# Substitutions in a minibinder against a DUF3997 protein

The target was the DUF3997 domain-containing protein from *Halalkalibacter akibai*.

Target sequence: MNKYLFGCFCLLITFFSLGCSNALFGPGTTEFKISIDEYFFIANTSKDNIVLFHRDEYKINREFVPRKIVRANWNEDYIILERENANQKELKYWIVDKKGISIVGANLDLDRYNELKDKLKIEVDLIKISKLRNVMS

Starting binder: SDLREELRRLKRDFQRNLRELEERLERSDSEDVEDIREDLKAIQYNYSYIVRRFRRLADPSDEEIRRRIREMEFLLEFVRELIEELS

This is the structural model for those sequences.
Amino acid sequence: MNKYLFGCFCLLITFFSLGCSNALFGPGTTEFKISIDEYFFIANTSKDNIVLFHRDEYKINREFVPRKIVRANWNEDYIILERENANQKELKYWIVDKKGISIVGANLDLDRYNELKDKLKIEVDLIKISKLRNVMS
Amino acid sequence: SDLREELRRLKRDFQRNLRELEERLERSDSEDVEDIREDLKAIQYNYSYIVRRFRRLADPSDEEIRRRIREMEFLLEFVRELIEELS
């Protein structure tokens, strides 16, 4: 076998392996990040695994609210999130205090979410992640 | 006193969030359990982070704040055990 032909083959294999294995996300996933502020952002970890991250004072990113976020918005003080249950397509609602770095409401149904949203005077509305990706990317 | 009031509010929020997740767990079938488990991990992370912040900020001689922090740590241990049980 010609030594140049063997070297080219090894380079092609290495190139494919490096390109595929170094992806942060699985095959068919388009990476995106929606920055909310310096500390909070929404990003995907794999296809349809859309998560709220928190970046702490040591610059470490951690999953703060788990998949699957389908709608989101925020104002100066709060983040509002709509999450879809993977198996039953049930919708649950979360409210995060950005400045306090705390979960004010977890796993709320719509009525409880609306009550808490009104109590906190959150006047912004949930927006589809697909729309936020297009406007903010 | 600002730390005491904030810690009191955060404990109320923690207990409310935990009750909501426990209620969901009671009416869920086995397929929903993994989602609830992940939600519990989010609560555990958040309140662990809060407790660490208060431990750094609080006066070590303030017995009332230290007692409230220990109460939250006990609740976090309960959540950790619940997460493991759901595995």
């Amino acid at each position: 076998m010609n030594k140049y032909l063997f070297g080219c083959f090894c380079l092609l294999i290495t190139f494919f392996s490096l390109g595929c294995s170094n992806a942060l996300f699985g095959p068919g996933t388009t990476e995106f990040k929606i920055s909310i502020d310096e500390y909070f952002f929404i990003a995907n970890t794999s296809k349809d695994n859309i998560v709220l991250f928190h970046r702490d004072e040591y610059k470490i990113n951690r999953e703060f609210v788990p998949r699957k976020i389908v709608r989101a918005n925020w104002n100066e003080d709060y983040i509002i999130l709509e999450r879809e249950n993977a198996n039953q397509k049930e919708l649950k609602y979360w409210i995060v205090d950005k400045k306090g770095i705390s979960i004010v409401g977890a796993n709320l149904d719509l009525d409880r979410y609306n009550e808490l949203k009104d109590k906190l005077k959150i006047e912004v509305d949930l927006i589809k992640i697909s729309k936020l990706r297009n406007v903010m990317s | 006193s600002d730390l005491r009031e904030e810690l009191r509010r955060l404990k109320r929020d923690f207990q409310r969030n935990l009750r909501e997740l426990e209620e969901r767990l009671e009416r869920s079938d086995s397929e929903d359990v993994e989602d609830i488990r992940e939600d519990l991990k989010a609560i555990q992370y958040n309140y662990s982070y809060i407790v660490r912040r208060f431990r750094r900020l609080a006066d070590p001689s303030d017995e009332e704040i230290r007692r409230r922090i220990r109460e939250m740590e006990f609740l976090l241990e309960f959540v950790r055990e619940l997460i493991e049980e759901l595995s």

None of these binders was made or assayed, and every structure and binding effect described here is a computed prediction.

## The far end of the second helix

Following I50T, the predicted complex was far less stable than with the starting binder, which remained the incumbent. Ile50, in the binder's second helix, had packed against the target's Ser102, but the mutant could not be placed reliably on the target. Threonine may have been too short to preserve that packing or to reach a polar partner.

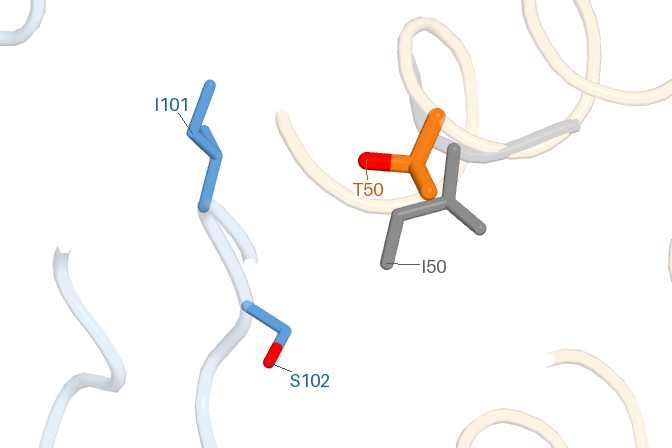
I50T laid onto the earlier pose, with the old side chain in gray, the new one in orange and the target's Ile101 and Ser102 in blue. Dashes in these pictures mark polar contacts in a single prediction; the description keeps to bonds found in a majority of the models.

Bearing the Y49K substitution, the binder was predicted to bind much less strongly. Its Tyr49 had rested against the target's His54 and Ile101 and hydrogen-bonded to Glu57; with lysine, the binding mode became uncertain. A flexible, charged chain was probably a poor replacement for the broad ring, even with an acidic partner nearby.

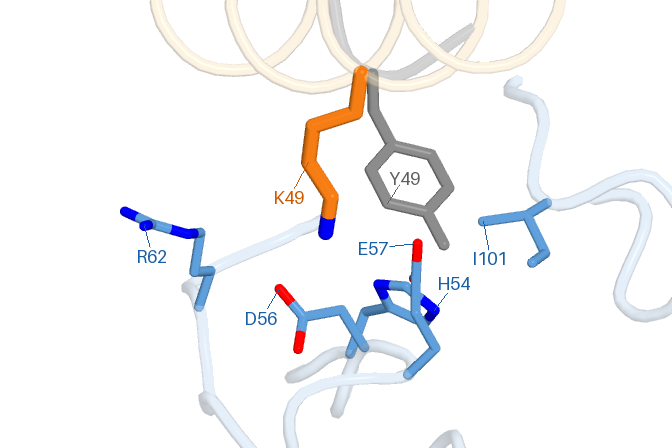
Y49K laid onto the earlier pose, near the target's His54, Glu57 and Ile101.

Relative to the incumbent, I50H seemed to favor complex formation greatly in the models, and this mutant became the new incumbent. In place of isoleucine's packing on the target's Ser102, histidine hydrogen-bonded to the backbone of Gly100 and Ile101 and lay against Ile101. The binder's Tyr49 lost its contacts with the target's His54 and Glu57. Together with the threonine result, this suggested that a polar group paid off only on a side chain long enough to reach the backbone.

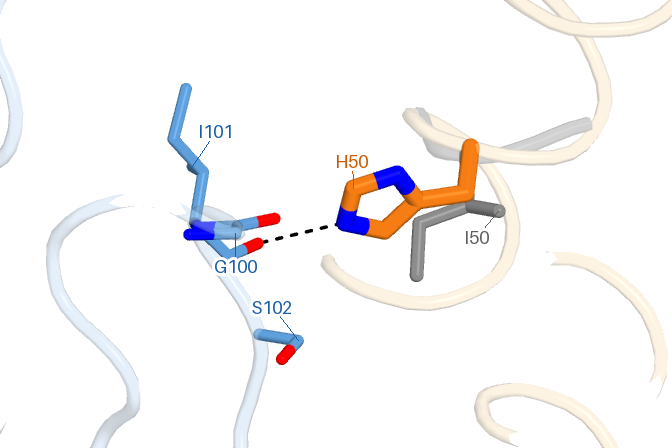
I50H, with the old binder laid onto the new pose, beside the target's Gly100, Ile101 and Ser102.

## Arg16 and the middle of the second helix

The predicted effect of R16E on affinity was detrimental. Arg16, in the binder's first helix, had only grazed the target's Arg112, and glutamate found no lasting partner. Reversing the charge might have been expected to attract that arginine, but no salt bridge formed. These sparse contacts did not explain the loss.

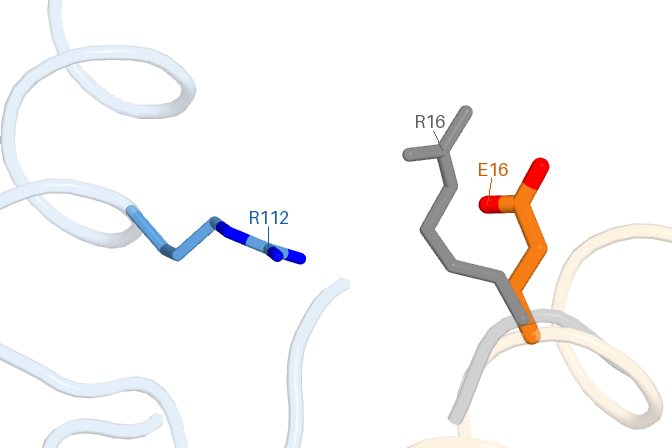
R16E near the target's Arg112.

With D35Q and E38W together, the binder's affinity was expected to fall. Asp35 had packed on the target's Asn85 and Ala86 and hydrogen-bonded to the Ala86 backbone; glutamine packed on Arg83 and Asn85 without that bond. The binder's Trp38 lay against the target's Pro66, which Glu38 had only brushed. The lost hydrogen bond was a plausible cost, although either substitution could have been responsible.

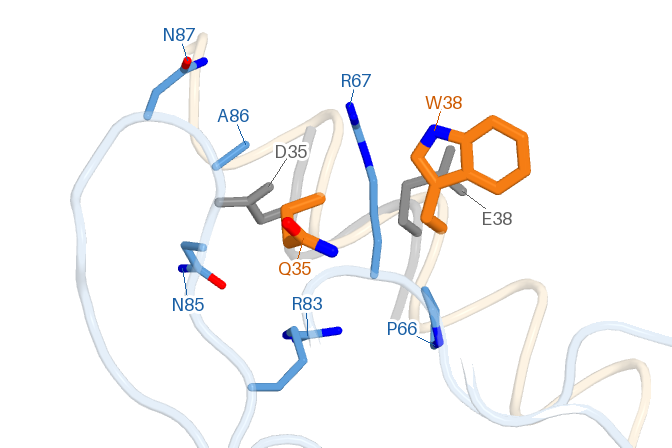
D35Q and E38W near the target's Pro66, Arg83, Asn85 and Ala86.

I43Y in the binding region, paired with E84F in the third helix, had a roughly neutral influence on predicted binding, and the incumbent stayed. Tyrosine kept isoleucine's packing on the target's Trp94 and extended it to Ile103 and Ala106. However, the binder's Asn17 lost its backbone hydrogen bonds to those same two residues, so gain and loss may have canceled. Binder position 84 had no consistent target contact in either form.

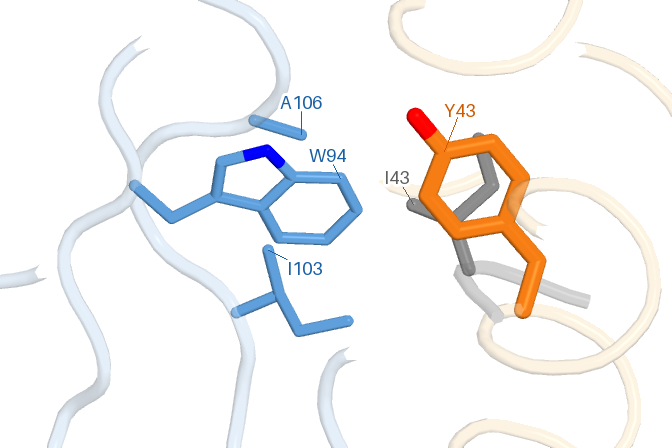
I43Y beside the target's Trp94, Ile103 and Ala106.

Following E38W alone, the modelled complex was much less stable. Glutamate had made only a glancing contact with the target's Pro66, and the mutant had no dependable pose. Tryptophan thus appeared unfavorable here, though why it did less harm alongside D35Q was unclear.

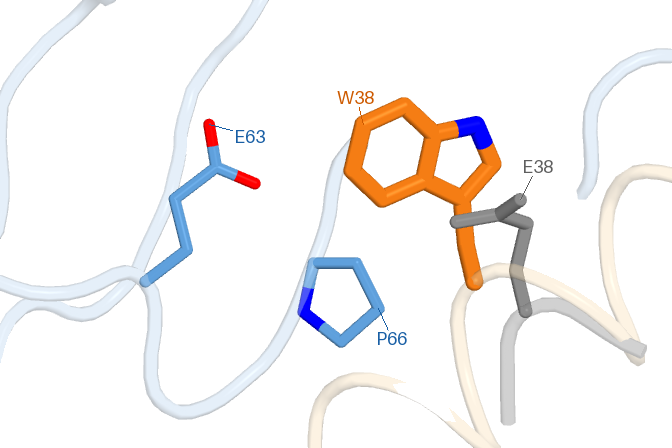
E38W near the target's Glu63 and Pro66.

Bearing D39Q, the binder was predicted to bind more strongly, and it took over as the incumbent. Asp39 had formed a salt bridge with the target's Arg83 and packed on Trp94. Glutamine packed on both, while the binder's Asp35, one helical turn away, picked up the salt bridge. Arg83 may have needed only one acidic partner, leaving a neutral amide better suited to the spot beside the tryptophan.

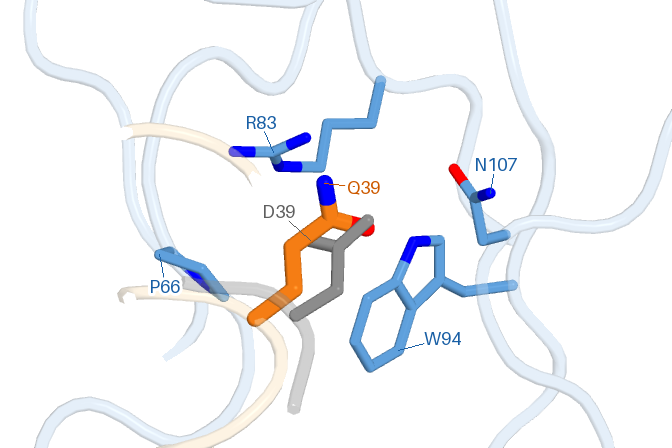
D39Q beside the target's Arg83 and Trp94.

## Along the first two helices and their connecting loop

Relative to the incumbent, L18V with D32E seemed to disfavor the predicted complex. Neither leucine nor valine at position 18, in the first helix, engaged the target consistently. Early in the second helix, glutamate traded aspartate's hydrogen bond to the target's Asn87 for a hydrogen bond and packing with Gln88. That exchange did not obviously explain the decline; valine's lower preference for helices might have contributed.

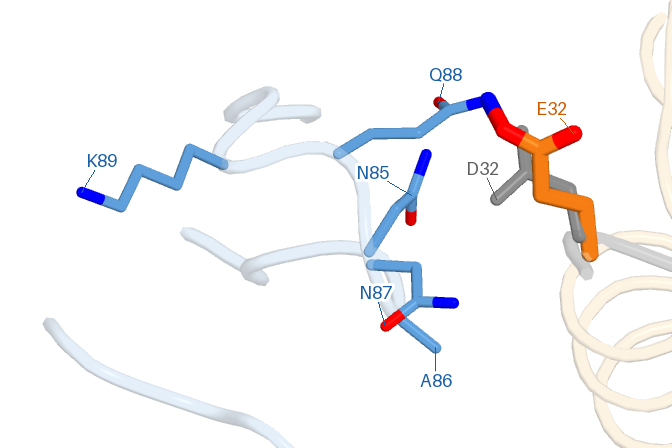
D32E beside the target's Asn87 and Gln88.

The computed effect of E38R with Y45E on affinity was severely detrimental. The binder's Glu38 had packed on the target's Pro66, and its Tyr45 on Arg62, but the mutant yielded no trustworthy arrangement. Losing the aromatic surface could have mattered, as could reversing the charge at 38; the pair did not separate these possibilities.

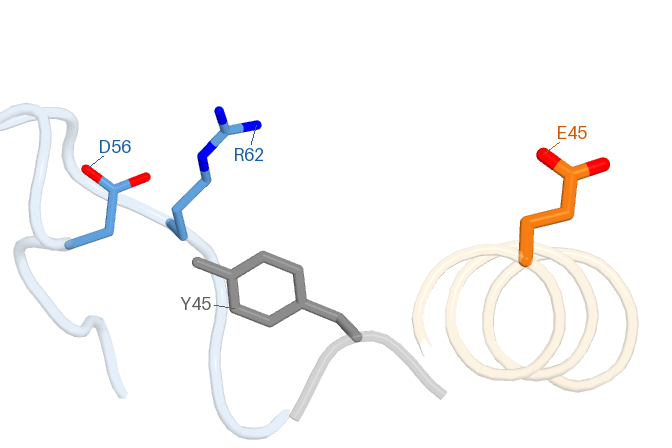
Y45E laid onto the earlier pose, near the target's Asp56 and Arg62.

With F14N in the first helix, predicted affinity held about steady, and the substitution was not adopted at this step. Phenylalanine had no persistent target contact, and asparagine only skimmed the target's Ile103. Elsewhere, the binder's Ala42 replaced Ile43 against the target's Trp94, and Tyr45 gained a hydrogen bond to the target's His54. The binder's Asn46 lost contact with the target's Phe64 and Ile103 backbone. These shifts apparently balanced out.

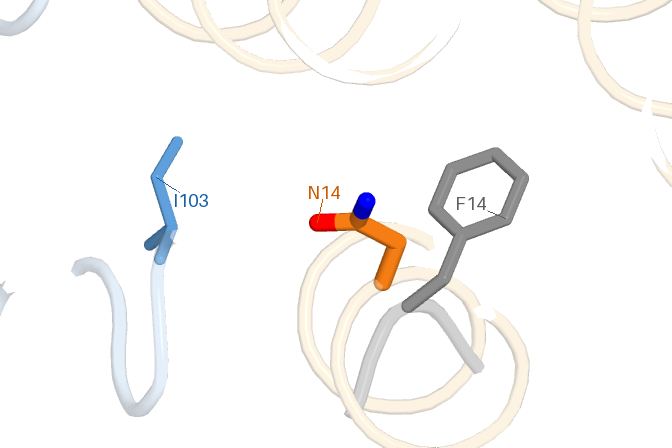
F14N near the target's Ile103.

D29P, in the loop between the binder's first two helices, had an essentially neutral influence on modelled binding and was not kept. Aspartate had formed a salt bridge with the target's Lys89, whereas proline made no regular contact. That bridge was probably worth little, as is common for ion pairs at an exposed edge.

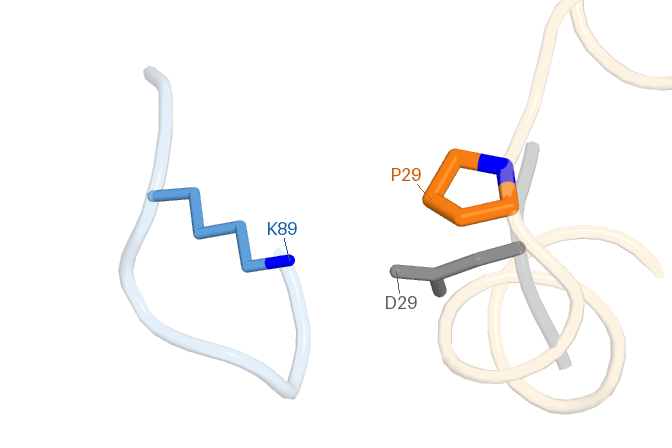
D29P near the target's Lys89.

Following N17H and E31Q, the predicted complex was far less stable. Asn17 had hydrogen-bonded to the backbone of the target's Ile103 and Ala106; histidine merely packed against them. The binder's Arg16 also lost its bond to the target's Val104 backbone. At binder position 31, glutamine kept the main-chain hydrogen bond to the target's Asn87 but lost the packing. Disrupted backbone recognition around position 17 was the likelier cause, though neither substitution was tried alone.

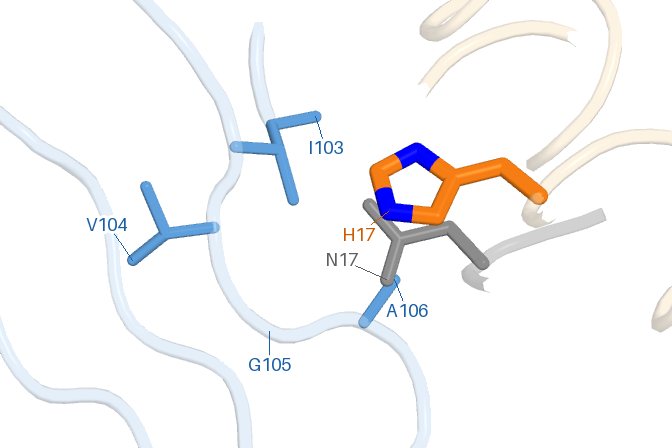
N17H beside the target's Ile103, Val104, Gly105 and Ala106.

Bearing R19E, the binder was predicted to bind with about the same strength, so the incumbent stood. Neither side chain at this first-helix position held a target contact, which probably explained why a charge reversal mattered so little.

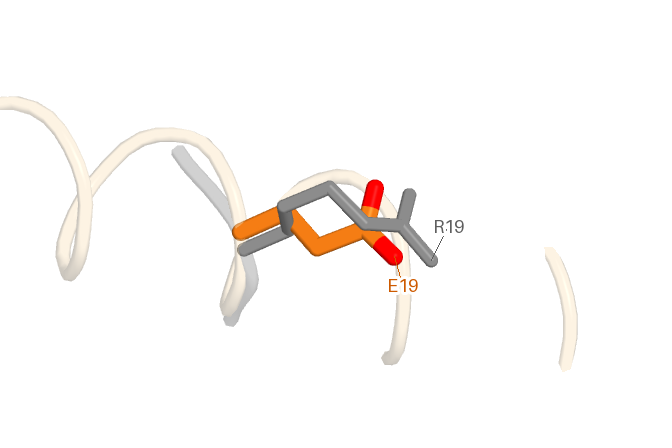
R19E, with no target residue close enough to be drawn.

Relative to the incumbent, A42I seemed to disfavor complex formation in the models. Alanine had packed on the target's Pro66, and isoleucine added Glu63. Yet its neighbors in the second helix lost packing: Gln39 with the target's Arg83, Ile43 with Trp94 and Asn46 with Phe64. The larger, branched side chain may have propped the helix away from the surface.

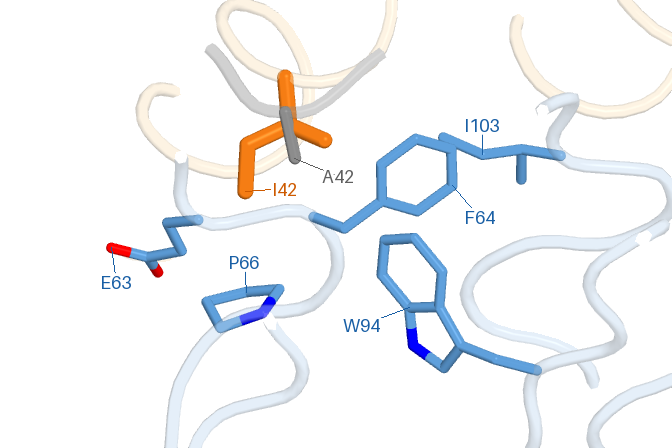
A42I near the target's Glu63, Phe64, Pro66 and Trp94.

## The first helix and its neighbors on the second

The expected effect of L10I with F14N on affinity was beneficial, and both substitutions entered the incumbent. Isoleucine, like leucine, made only a marginal contact with the target's Ser102, while the binder's Asn14 again skimmed the target's Ile103. Since F14N alone had been neutral, the gain appeared to depend on L10I, at least alongside Asn14. The surrounding contacts shifted just as they had with F14N alone and offered no explanation.

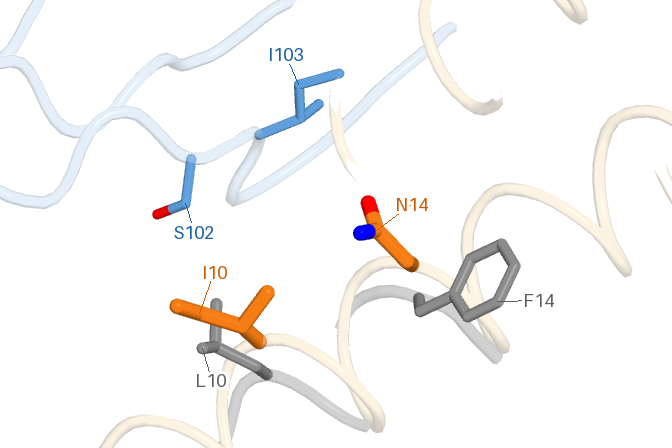
L10I and F14N near the target's Ser102 and Ile103.

With R16E and N46S, the binder's predicted affinity fell sharply. In this incumbent, Arg16 hydrogen-bonded to the target's Val104 backbone despite lying near the like-charged Arg112; glutamate again found no partner. The binder's Ser46 kept asparagine's bond to the target's Ile101 backbone but lost the packing on Ile103. The binder's Asn17 also lost its bond to the target's Ala106. R16E had been unfavorable on an earlier incumbent, so serine's share of the loss remained uncertain.

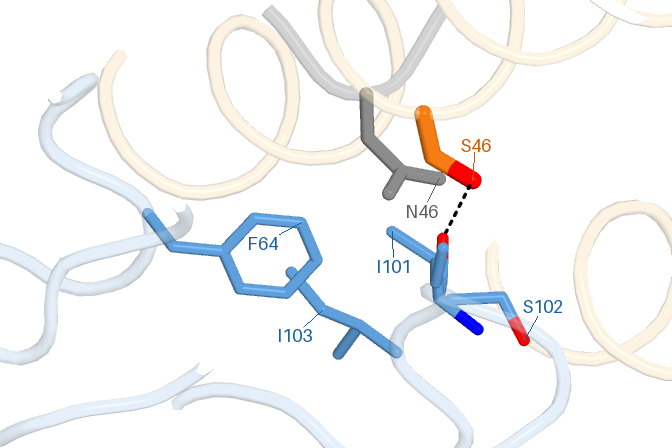
N46S beside the target's Phe64, Ile101, Ser102 and Ile103.

D35A and R52V, both in the second helix, strongly disfavored predicted binding, and the mutant could not be positioned with confidence. Asp35 had paired with the target's Arg83 and hydrogen-bonded to the Ala86 backbone, while Arg52 had paired with the target's Glu57. Alanine and valine could supply none of these interactions. Removing polar anchors at opposite ends of the helix probably caused the loss, in unknown proportions.

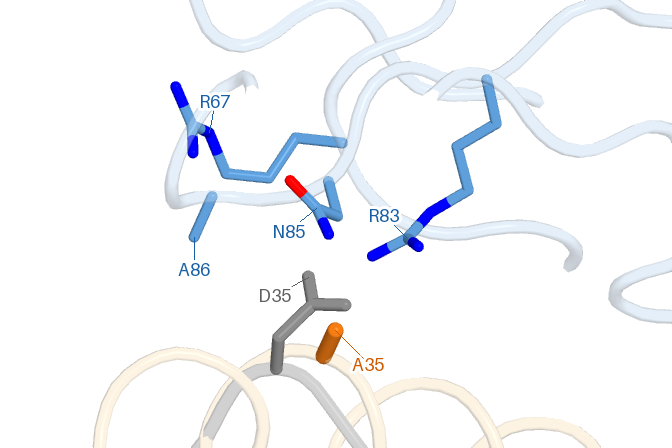
D35A laid onto the earlier pose, near the target's Arg83, Asn85 and Ala86.

Following E20T and D29S, the modelled complex was more stable, and the mutant became the incumbent. In the first helix, threonine gave up glutamate's salt bridge with the target's Arg112 and packed on Asn107 instead. Binder position 29 stayed clear of the target before and after, but the nearby Glu31 and Asp32 gained hydrogen bonds to the target's Asn87 and Gln88, respectively. Either the new packing or an adjustment of the binder's loop could have helped.

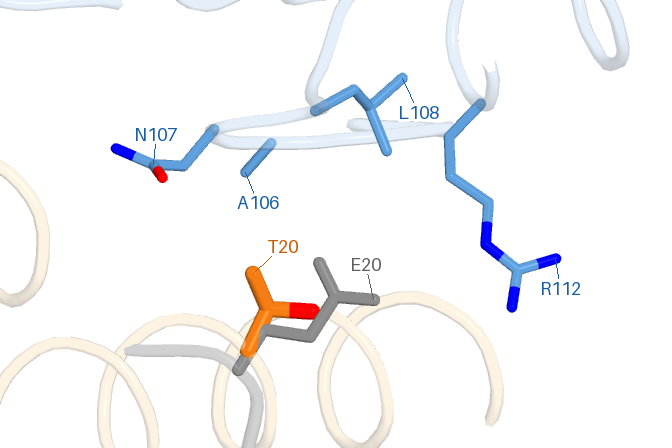
E20T near the target's Asn107 and Arg112.

## The interface as a whole

That last mutant was the best overall. It carried L10I, F14N, E20T, D29S, D39Q and I50H, had a confidently modelled interface and was predicted to bind far better than the starting design.

Final binder: SDLREELRRIKRDNQRNLRTLEERLERSSSEDVEDIREQLKAIQYNYSYHVRRFRRLADPSDEEIRRRIREMEFLLEFVRELIEELS

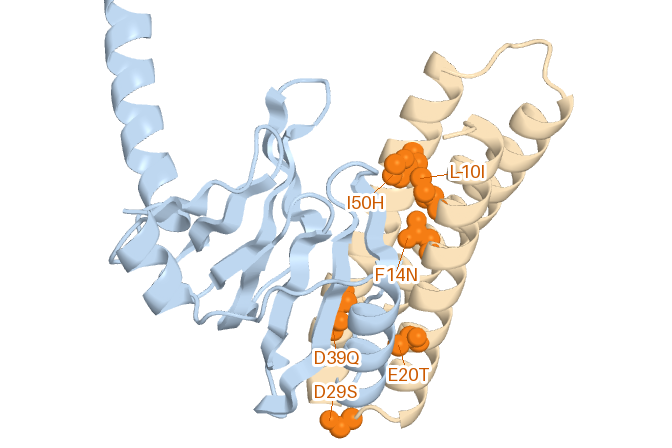
The whole final complex, with the target in pale blue, the binder in pale orange and side chains that differ from the start as orange spheres.

Above all, the predictions favored side chains that could hydrogen-bond to the target's backbone from Gly100 to Ala106. On the binder, that meant histidine at 50 and arginine at 16 and, on evidence from paired substitutions, asparagine at 17 and 46.

For packing, they favored tyrosine at binder position 49 against the target's His54 and Ile101, and probably at 45 against Arg62 and Phe64. The target's Trp94 was best met by neutral glutamine at 39 and small alanine at 42. Isoleucine at 10 and threonine at 20 were supported only in combination with other substitutions. The preferred designs also kept the binder's Asp35 opposite the target's Arg83, and its Arg52 and Arg56 opposite Glu57.

The predictions argued against threonine at binder position 50, lysine at 49, glutamate at 16 and added bulk at 38 or 42. Positions 19 and 29 appeared tolerant. Overall, they favored backbone hydrogen bonds and a snug fit over larger side chains or peripheral salt bridges.